# Fitting an antibody to a glutamine amidotransferase domain

The target is a glutamine amidotransferase type-2 domain-containing protein from Pseudomonadota, and the sequence here may be just one domain of it. The binding site centres on a strand with an accessible backbone, together with neighbouring strands, loops and helices.

Target sequence: MCGIIGIVSSDQVNHQIYDGLTVLQHRGQHSAGIATCQDQRLFQKKSIGLVRDIFSSEDMQSLIGNIGIGHVRYPTAGSSGLSEAQPFM

The binder is an antibody Fv, which starts as: VH: EVKLEESGGGLVQPGGSMKLSCAASGFTLSDYVMNWVRQSPEKGLEWVAEIQSFLPIVAIYYAESVKERFTILRDDSKSSVYLQMNSLRAEDTGIYYCSRGIEIGGGYLYIAMGVWGAGTTVTVSS VL: DIQMTQSPTSLSASVGETVTITCRTSENVRNYLTWYQQKQGKSPQVLVYNANKLADGVPSRFSGSGSGTQYSLKINSLQPEDFGTYYCQHDYSAQQTFGGGTKLEIK

This is the structural model for those sequences.
Amino acid sequence: MCGIIGIVSSDQVNHQIYDGLTVLQHRGQHSAGIATCQDQRLFQKKSIGLVRDIFSSEDMQSLIGNIGIGHVRYPTAGSSGLSEAQPFM
Amino acid sequence: EVKLEESGGGLVQPGGSMKLSCAASGFTLSDYVMNWVRQSPEKGLEWVAEIQSFLPIVAIYYAESVKERFTILRDDSKSSVYLQMNSLRAEDTGIYYCSRGIEIGGGYLYIAMGVWGAGTTVTVSS
Amino acid sequence: DIQMTQSPTSLSASVGETVTITCRTSENVRNYLTWYQQKQGKSPQVLVYNANKLADGVPSRFSGSGSGTQYSLKINSLQPEDFGTYYCQHDYSAQQTFGGGTKLEIK
Repeated sequence: MCGIIGIVSSDQVNHQIYDGLTVLQHRGQHSAGIATCQDQRLFQKKSIGLVRDIFSSEDMQSLIGNIGIGHVRYPTAGSSGLSEAQPFM
Repeated sequence: EVKLEESGGGLVQPGGSMKLSCAASGFTLSDYVMNWVRQSPEKGLEWVAEIQSFLPIVAIYYAESVKERFTILRDDSKSSVYLQMNSLRAEDTGIYYCSRGIEIGGGYLYIAMGVWGAGTTVTVSS
Repeated sequence: DIQMTQSPTSLSASVGETVTITCRTSENVRNYLTWYQQKQGKSPQVLVYNANKLADGVPSRFSGSGSGTQYSLKINSLQPEDFGTYYCQHDYSAQQTFGGGTKLEIK
């Protein structure tokens, strides 16, 4: 089972993706990732662990862009994406 | 132990082709940003190509000097990155390094080239 | 492409001195700037990332600073093992570039 969030905004999306992933992540999901895009440049971090343990404030400063996606992974695959305008599923 | 080992360099004529290999060990290749960087006395360090994945997204970038002539490839089953080089020119001569993004706090963040191989030499000469 | 200009091109200093190497960028690279050390005959090694973050295992006498279009690497209390060539690099845009290098020689 996989939770996915996608955000398109006029502002930086990094913190909104973080907050959404914190809500989506269930106990037992053991990985998370955030990718953001600015001027066609992809920035990312992904790791084993909980969202609040993976992404420090310094990591968030490096995840720039007004378009981005995030995911959390559970042992079984499966999730749906959000529409482009919505920050939450 | 994390290691990168380049191979496949050598002498080639202008207009020729060559494929470089980078064997990776000690980490899951698809979790990191991978780069090719070359070095010559004339130009110093010069970034060549990058591949990274946030599956299903794969992002690939090329330096303008090599675009449409070079192709970066990744084979996760062989833990290897390749650089296919076509239409080689004298200015492509140099030592070619494979590099991996730095690991921060047990996670992966694209920001720097933290692990480098020893390099393989490419000489383009008549 | 974002131009990266390092100064000085070469530098001689004595053990125990403090030196500063600068990197000017033609555009704001927003701290997406990395410093590398390359010793003769070896591959580059990362020293500082995100302009001011010390990589694991790098001595604390190294430090990075700057923002916008001007960045610096400072080496306090030079040691004999610090000689070599230092490069800055940005990865703010898809066209990543390196500076021309600064050769540090110890007197």

Binder residues carry H: for the heavy chain or L: for the light chain, and target residues have no prefix. Numbering runs sequentially along each chain and follows no antibody scheme. However plausible they look, all structures and binding effects here are computed predictions, not measurements.

In the starting model, CDR-H2 meets the target strand at L42, Q44 and K46, CDR-H3 reaches across K45 towards D59 and S62, and the light chain sits by F43 and I64. Each variant is made from and compared with the reference, the best design so far.

## The heavy-chain loops and their light-chain neighbours

Does H:L109->T + L:Y92->R favour or disfavour binding? It is predicted to disfavour it. In CDR-H3, H:L109 rests against K45, D59, S62 and L63, whereas the shorter threonine only grazes the target. In CDR-L3, L:R92 trades a hydrogen bond to Q38 for a salt bridge with D39. That new charge pair apparently cannot make up for the losses, and the starting design remains the reference.

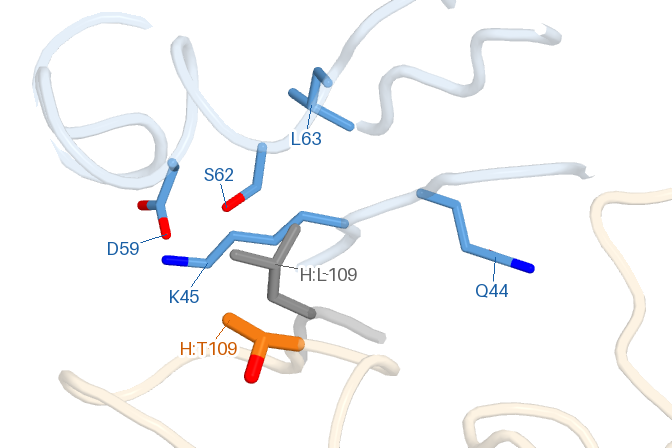
H:L109->T beside K45, D59, S62 and L63, with the old side chain in gray, the new one in orange and target residues in blue. In every panel, a dashed line is a polar contact in that particular model; the discussion ignores those that don't recur across predictions.

How does H:I57->V + H:Y108->I affect the favourability of binding? It is about unchanged in the prediction. The smaller valine in CDR-H2 loosens contact with I69. H:I108 makes a backbone hydrogen bond with K46 where tyrosine lay against that residue, and L:Y92 loses its bond to Q38. Neither original side chain seems essential, but the variant is not kept.

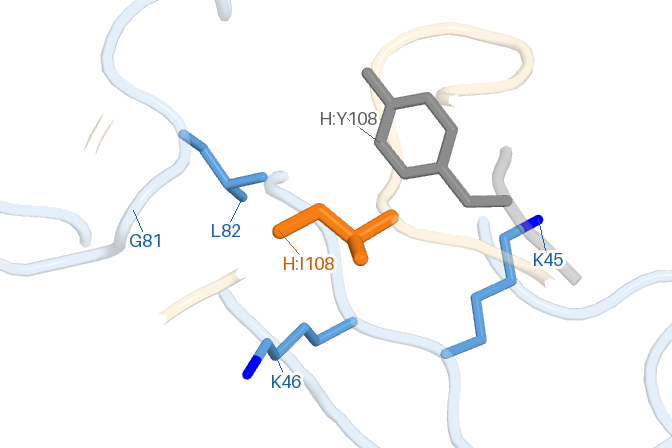
H:Y108->I with K45, K46, G81 and L82.

Does H:F54->H + H:Y110->Q + L:A94->E reduce the binder's hold on the target? Yes, the predicted hold is greatly reduced, and the binder cannot be placed reliably. H:F54, in CDR-H2, normally fills a pocket lined by G33, I34, A35, Q44, K46, I69 and H71, while the other two positions contribute little contact. A smaller, more polar histidine plausibly suits that partly hydrophobic pocket poorly, though this variant does not isolate it.

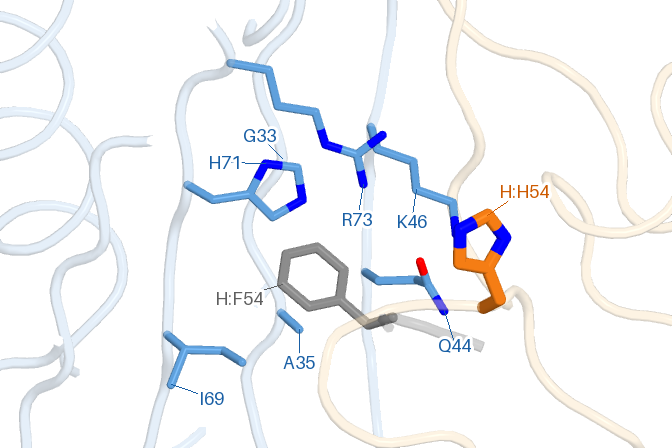
H:F54->H laid onto the reference pose, among G33, A35, Q44, I69 and H71.

Is binding favoured by H:E50->L + H:G106->S + H:L109->R? No, it is computed to be strongly disfavoured, with no dependable bound structure. In the reference, H:E50 forms a salt bridge with R41, which leucine cannot do, and the H:G106 backbone bonds to S47. Serine might restrict that backbone, and arginine would bring a positive charge near K45. Any of these could contribute.

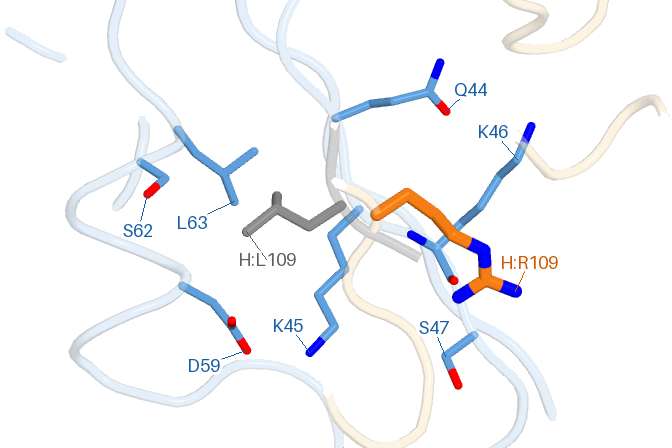
H:L109->R laid onto the reference pose, near K45, D59, S62 and L63.

What happens to the favourability of binding with H:F54->Y + L:A94->E? It is predicted to stay about level, so the reference stands. Tyrosine keeps much of the pocket contact and adds a hydrogen bond to the G33 backbone, while L:E94 only skims D39, Q40 and R41. The pocket appears to accept either six-membered aromatic ring, and L:E94 now looks a less likely cause of the earlier loss.

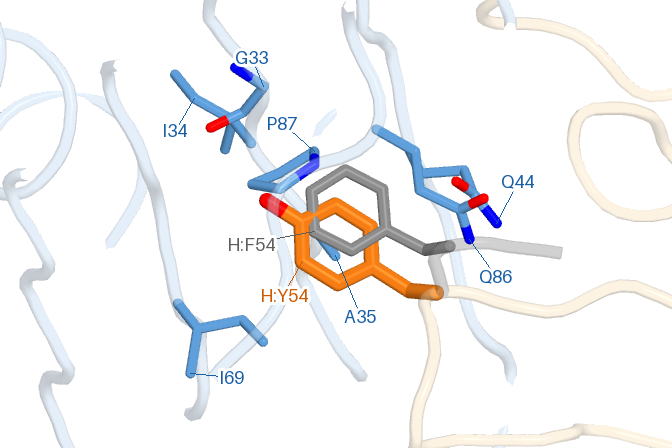
H:F54->Y among G33, I34, A35, Q44 and I69.

## Along the strand at L42, F43 and Q44

Does H:Y110->L + L:Y32->D + L:S93->D loosen the hold? Yes, the modelled hold is far weaker, and the binding geometry is uncertain. L:Y32, in CDR-L1, covers F43, S62 and I64 in the reference and bonds to the S62 backbone, while the other two residues hardly engage. A short, charged aspartate is probably a poor partner for this greasy patch.

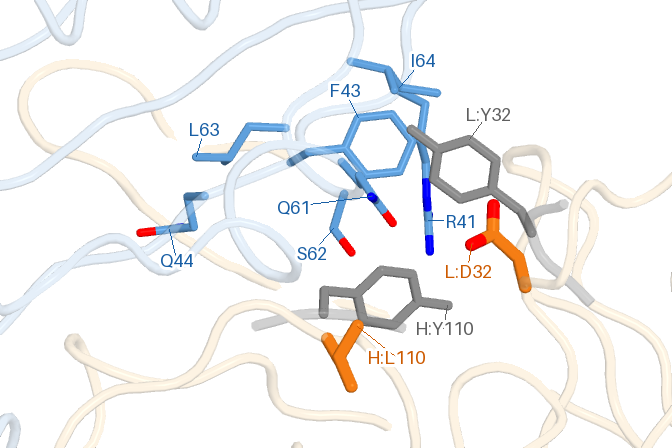
L:Y32->D and H:Y110->L with F43, Q44, S62 and I64.

Does H:Q52->I + H:F54->H work for or against binding? It is predicted to work heavily against it, leaving no trustworthy pose. H:Q52 hydrogen-bonds to Q44 and the L42 backbone, which an isoleucine side chain cannot do. Histidine at H:54 again accompanies a large loss, though again alongside another change.

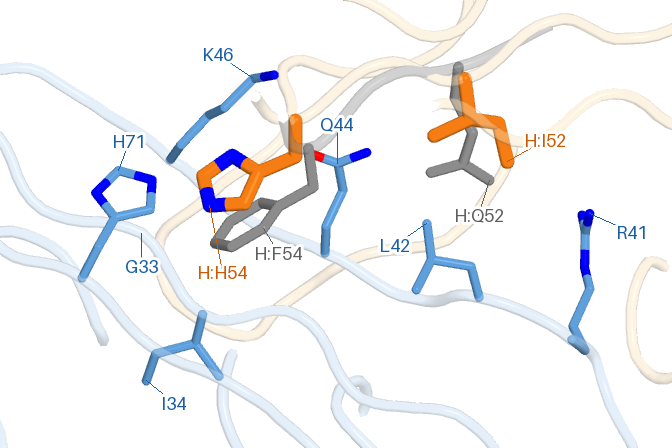
H:F54->H and H:Q52->I laid onto the reference pose, by G33, L42, Q44 and H71.

How does the favourability of binding respond to H:Q52->I + H:L109->Q + H:Y110->Q? It goes down in the prediction. H:I52 still touches L42 but loses the hydrogen bonds, and H:Q109 finds no lasting partner. H:Q110 does reach the Q44 backbone, where tyrosine had no steady contact. Since a pose survives here with H:I52, suspicion for the previous collapse falls more on the histidine.

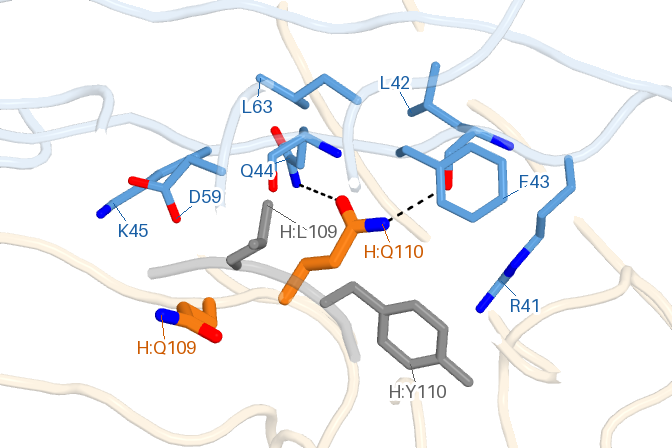
H:L109->Q and H:Y110->Q beside F43, Q44, K45 and D59.

Does H:Y110->N + L:Y32->F reduce the hold? No, the predicted hold becomes firmer, and this variant is the new reference. H:N110 nestles against F43 and Q44 and hydrogen-bonds to the backbone of L42 and Q44, including a main-chain pairing with Q44. A compact amide is well suited to a strand's exposed backbone groups. L:F32 still covers F43, S62 and I64 without tyrosine's hydrogen bond, while H:L109 slips away from D59 and L63. The new strand bonds are a likely source of the gain, but the two mutations arrive together.

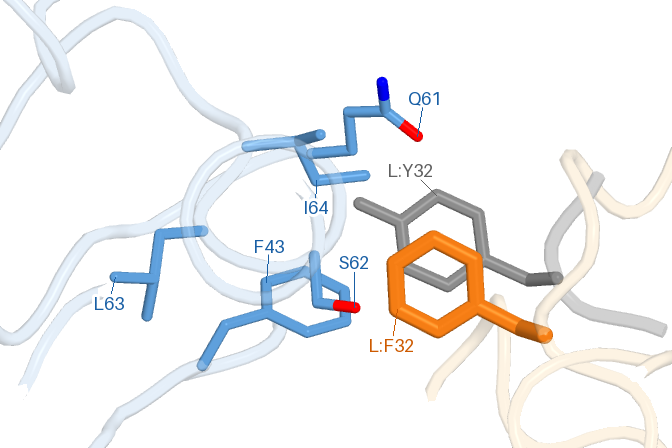
L:Y32->F with F43, S62 and I64.

## The light chain at F43 and I64

Is binding favoured or disfavoured by H:S30->F + L:N50->L + L:Y92->G? The prediction is that it is disfavoured. H:F30 finds nothing to hold, and L:L50 gains contact with S62. Glycine at L:92 removes a ring that lay against I64 and bonded to Q38. H:N110's main-chain pairing and the salt bridge from L:K53 to E58 also disappear, so the cost may be spread across the interface.

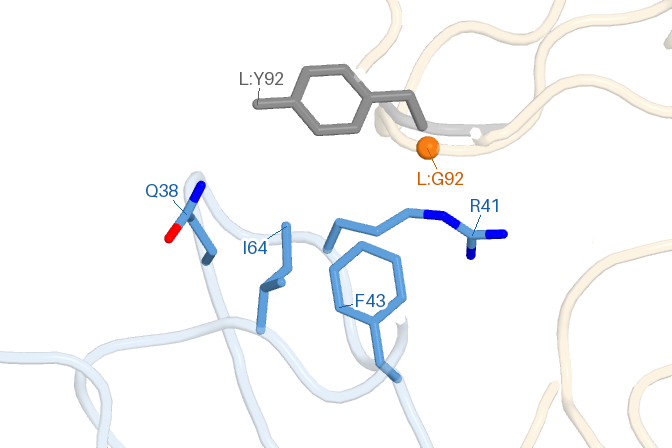
L:Y92->G with Q38, R41, F43 and I64.

How is the favourability of binding affected by H:G107->K + L:F32->S + L:Y92->Q? It is computed to fall sharply. H:K107 stays at the margin, like the glycine before it. L:S32 loses touch with F43, S62 and I64, L:Q92 only brushes the surface, and H:N110 loses its main-chain pairing. Stripping both aromatic rings from the hydrophobic patch is a plausible cause.

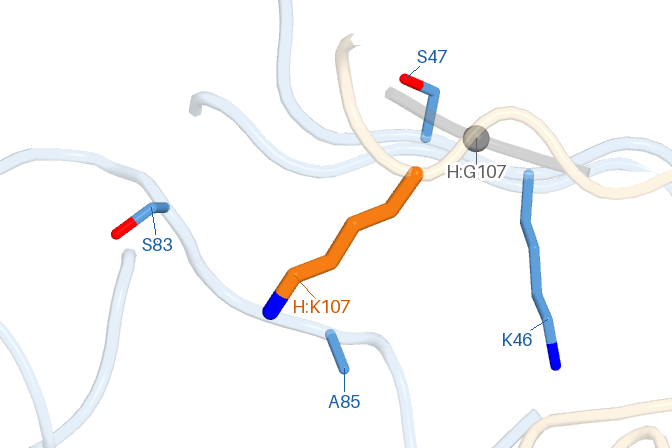
H:G107->K near K46, S47, S83 and A85.

Does L:F32->W + L:S93->G weaken the hold? Yes, the predicted hold is much weaker. Tryptophan meets the same residues as phenylalanine and L:G93 stays peripheral, but the binder shifts. It gains polar contacts with R41 and D39, while L:Y92 leaves I64 and L:K53 loses its salt bridge. A bulkier ring or a looser loop might drive the shift, though the contacts do not explain so large a drop.

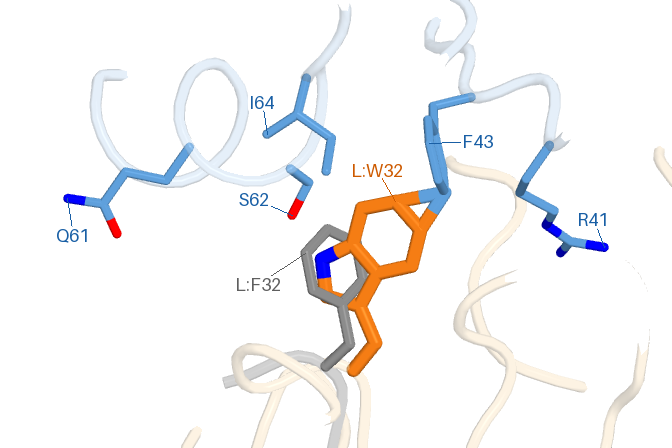
L:F32->W with R41, F43, S62 and I64.

Does H:Q52->N + L:F32->Y favour binding? No, it is predicted to disfavour it strongly. L:Y32 regains its bond to the S62 backbone but loses I64. The shorter H:N52 keeps its bond to Q44 yet misses the L42 backbone, and H:N110's main-chain pairing goes too. Because the starting design accommodates L:Y32, disturbed bonding along the strand is a reasonable but unproven explanation.

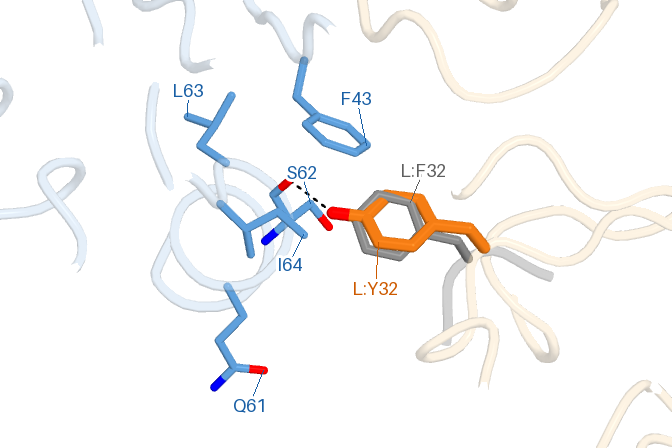
L:F32->Y with F43, S62 and I64.

## The heavy chain from R41 to K46

Which way does H:E50->Y + H:Y108->W + H:I111->L move the favourability of binding? It goes down, according to the prediction. H:Y50 gives up the salt bridge with R41, and H:W108 keeps contact with Q44 but loses the hydrogen bonds to Q44 and K46. H:S53 and H:Y61 also lose bonds to the strand. H:L111 now leans on R41, but added surface contact seems a poor substitute for these polar interactions.

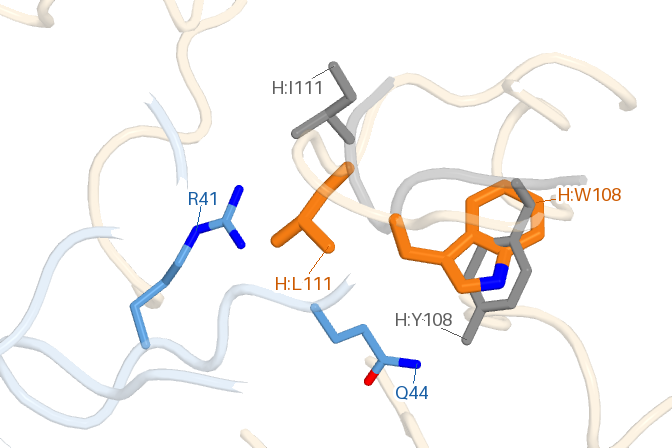
H:Y108->W and H:I111->L by R41 and Q44, with the reference binder laid onto the variant's pose.

Does H:P56->I + H:I104->V + H:L109->F reduce the hold? No, the modelled hold becomes firmer, and all three mutations pass into the new reference. Where leucine had been touching only K45, H:F109 spreads across Q44, K45, D59 and S62. A broad ring can lie against the carbon portions of such polar residues. H:I56 and H:V104 make little or no contact, but H:L55 now reaches H71 as H:F54 leaves K46, so removing the proline may also help by reshaping CDR-H2.

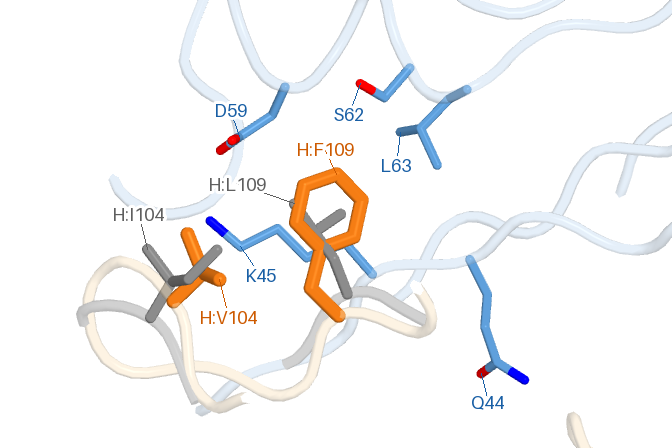
H:L109->F and H:I104->V with Q44, K45, D59 and S62.

Does H:T28->A + H:D31->G + L:S93->A favour or disfavour binding? It is expected to disfavour it, and the contacts do not show why. H:28 stays off the target, H:31 keeps its backbone bond to K46, and L:93 still just brushes R41. Extra flexibility in CDR-H1 or the loss of negative charge near K46 might matter.

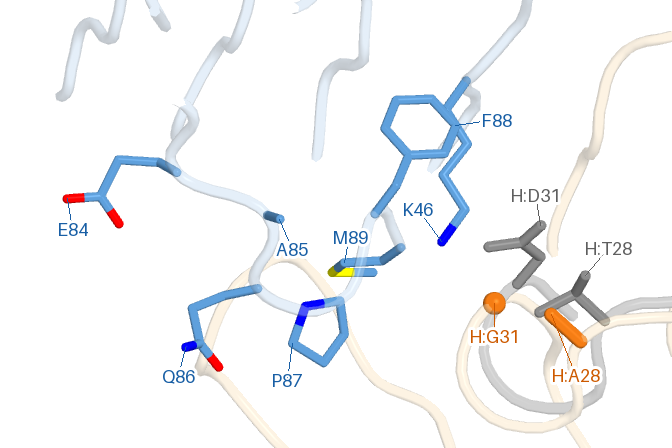
H:D31->G and H:T28->A with K46 and the stretch from E84 to M89.

What does H:D31->T + H:F109->Q do to the favourability of binding? It lowers it in the prediction. H:T31 preserves the backbone bond to K46. H:Q109 touches K45 and bonds to D59, but gives up Q44 and S62. Despite contacts gained elsewhere, the result fits a preference for broad coverage at H:109, although replacing H:D31 could again contribute.

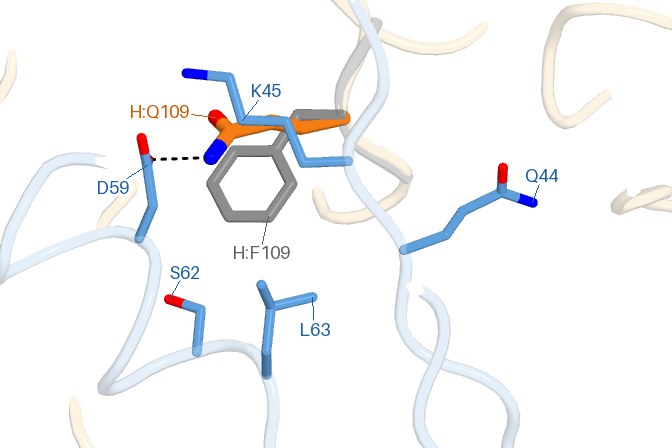
H:F109->Q with Q44, K45, D59 and S62.

Does H:I56->R + H:G107->Q + H:N110->L loosen the hold? Yes, the predicted hold is far weaker. H:R56 stays clear of the target, and H:Q107 gains contacts with K45 and S47. H:L110 touches Q44 but makes none of asparagine's hydrogen bonds. The binder shifts, and H:Y108 and H:F109 both come away from Q44, suggesting that H:N110 helps align the loop with the strand.

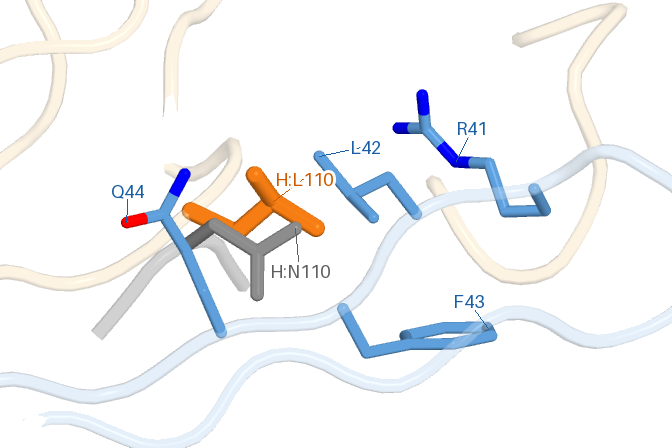
H:N110->L along R41, L42, F43 and Q44.

## The whole interface

The best design carries H:P56->I + H:I104->V + H:L109->F + H:Y110->N + L:Y32->F. It is predicted to bind far better than the starting design, and its interface is modelled with confidence.

Final sequence: VH: EVKLEESGGGLVQPGGSMKLSCAASGFTLSDYVMNWVRQSPEKGLEWVAEIQSFLIIVAIYYAESVKERFTILRDDSKSSVYLQMNSLRAEDTGIYYCSRGIEVGGGYFNIAMGVWGAGTTVTVSS VL: DIQMTQSPTSLSASVGETVTITCRTSENVRNFLTWYQQKQGKSPQVLVYNANKLADGVPSRFSGSGSGTQYSLKINSLQPEDFGTYYCQHDYSAQQTFGGGTKLEIK

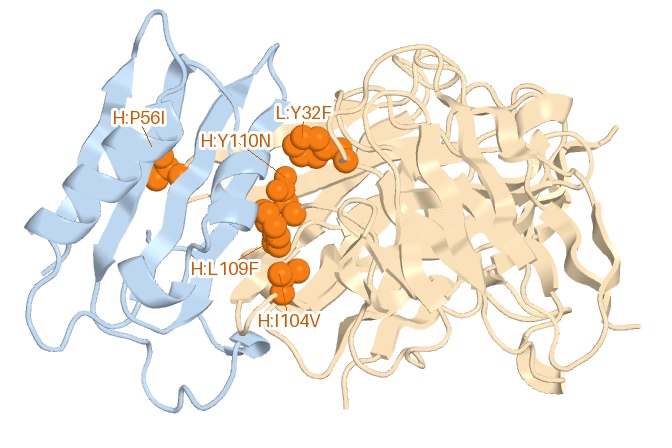
The final complex, with the target in pale blue, the binder in pale orange and the side chains that differ from the start as orange spheres.

For this target, the predictions favour a binder that hydrogen-bonds along the strand from R41 to K46 and covers the flanking surfaces with aromatic rings. On the strand, that means glutamine at H:52, asparagine at H:110 and glutamate at H:50 opposite R41, supported by H:Y61 and the backbones of H:D31, H:S53, H:Y108 and L:D91. Around it, they favour phenylalanine or tyrosine at H:54 in the pocket by I69, phenylalanine at H:109 across K45 and D59, and L:F32 with L:Y92 over the patch formed by F43 and I64.

The variants predicted to bind less well suggest what to avoid: histidine at H:54, polar side chains at H:109, small polar residues or tryptophan at L:32, and replacements that give up the strand's hydrogen bonds or the salt bridge from H:E50. Every variant changes several positions, so each preference is an inference. Taken together, they suggest that a new contact at the rim seldom pays for one lost at the centre.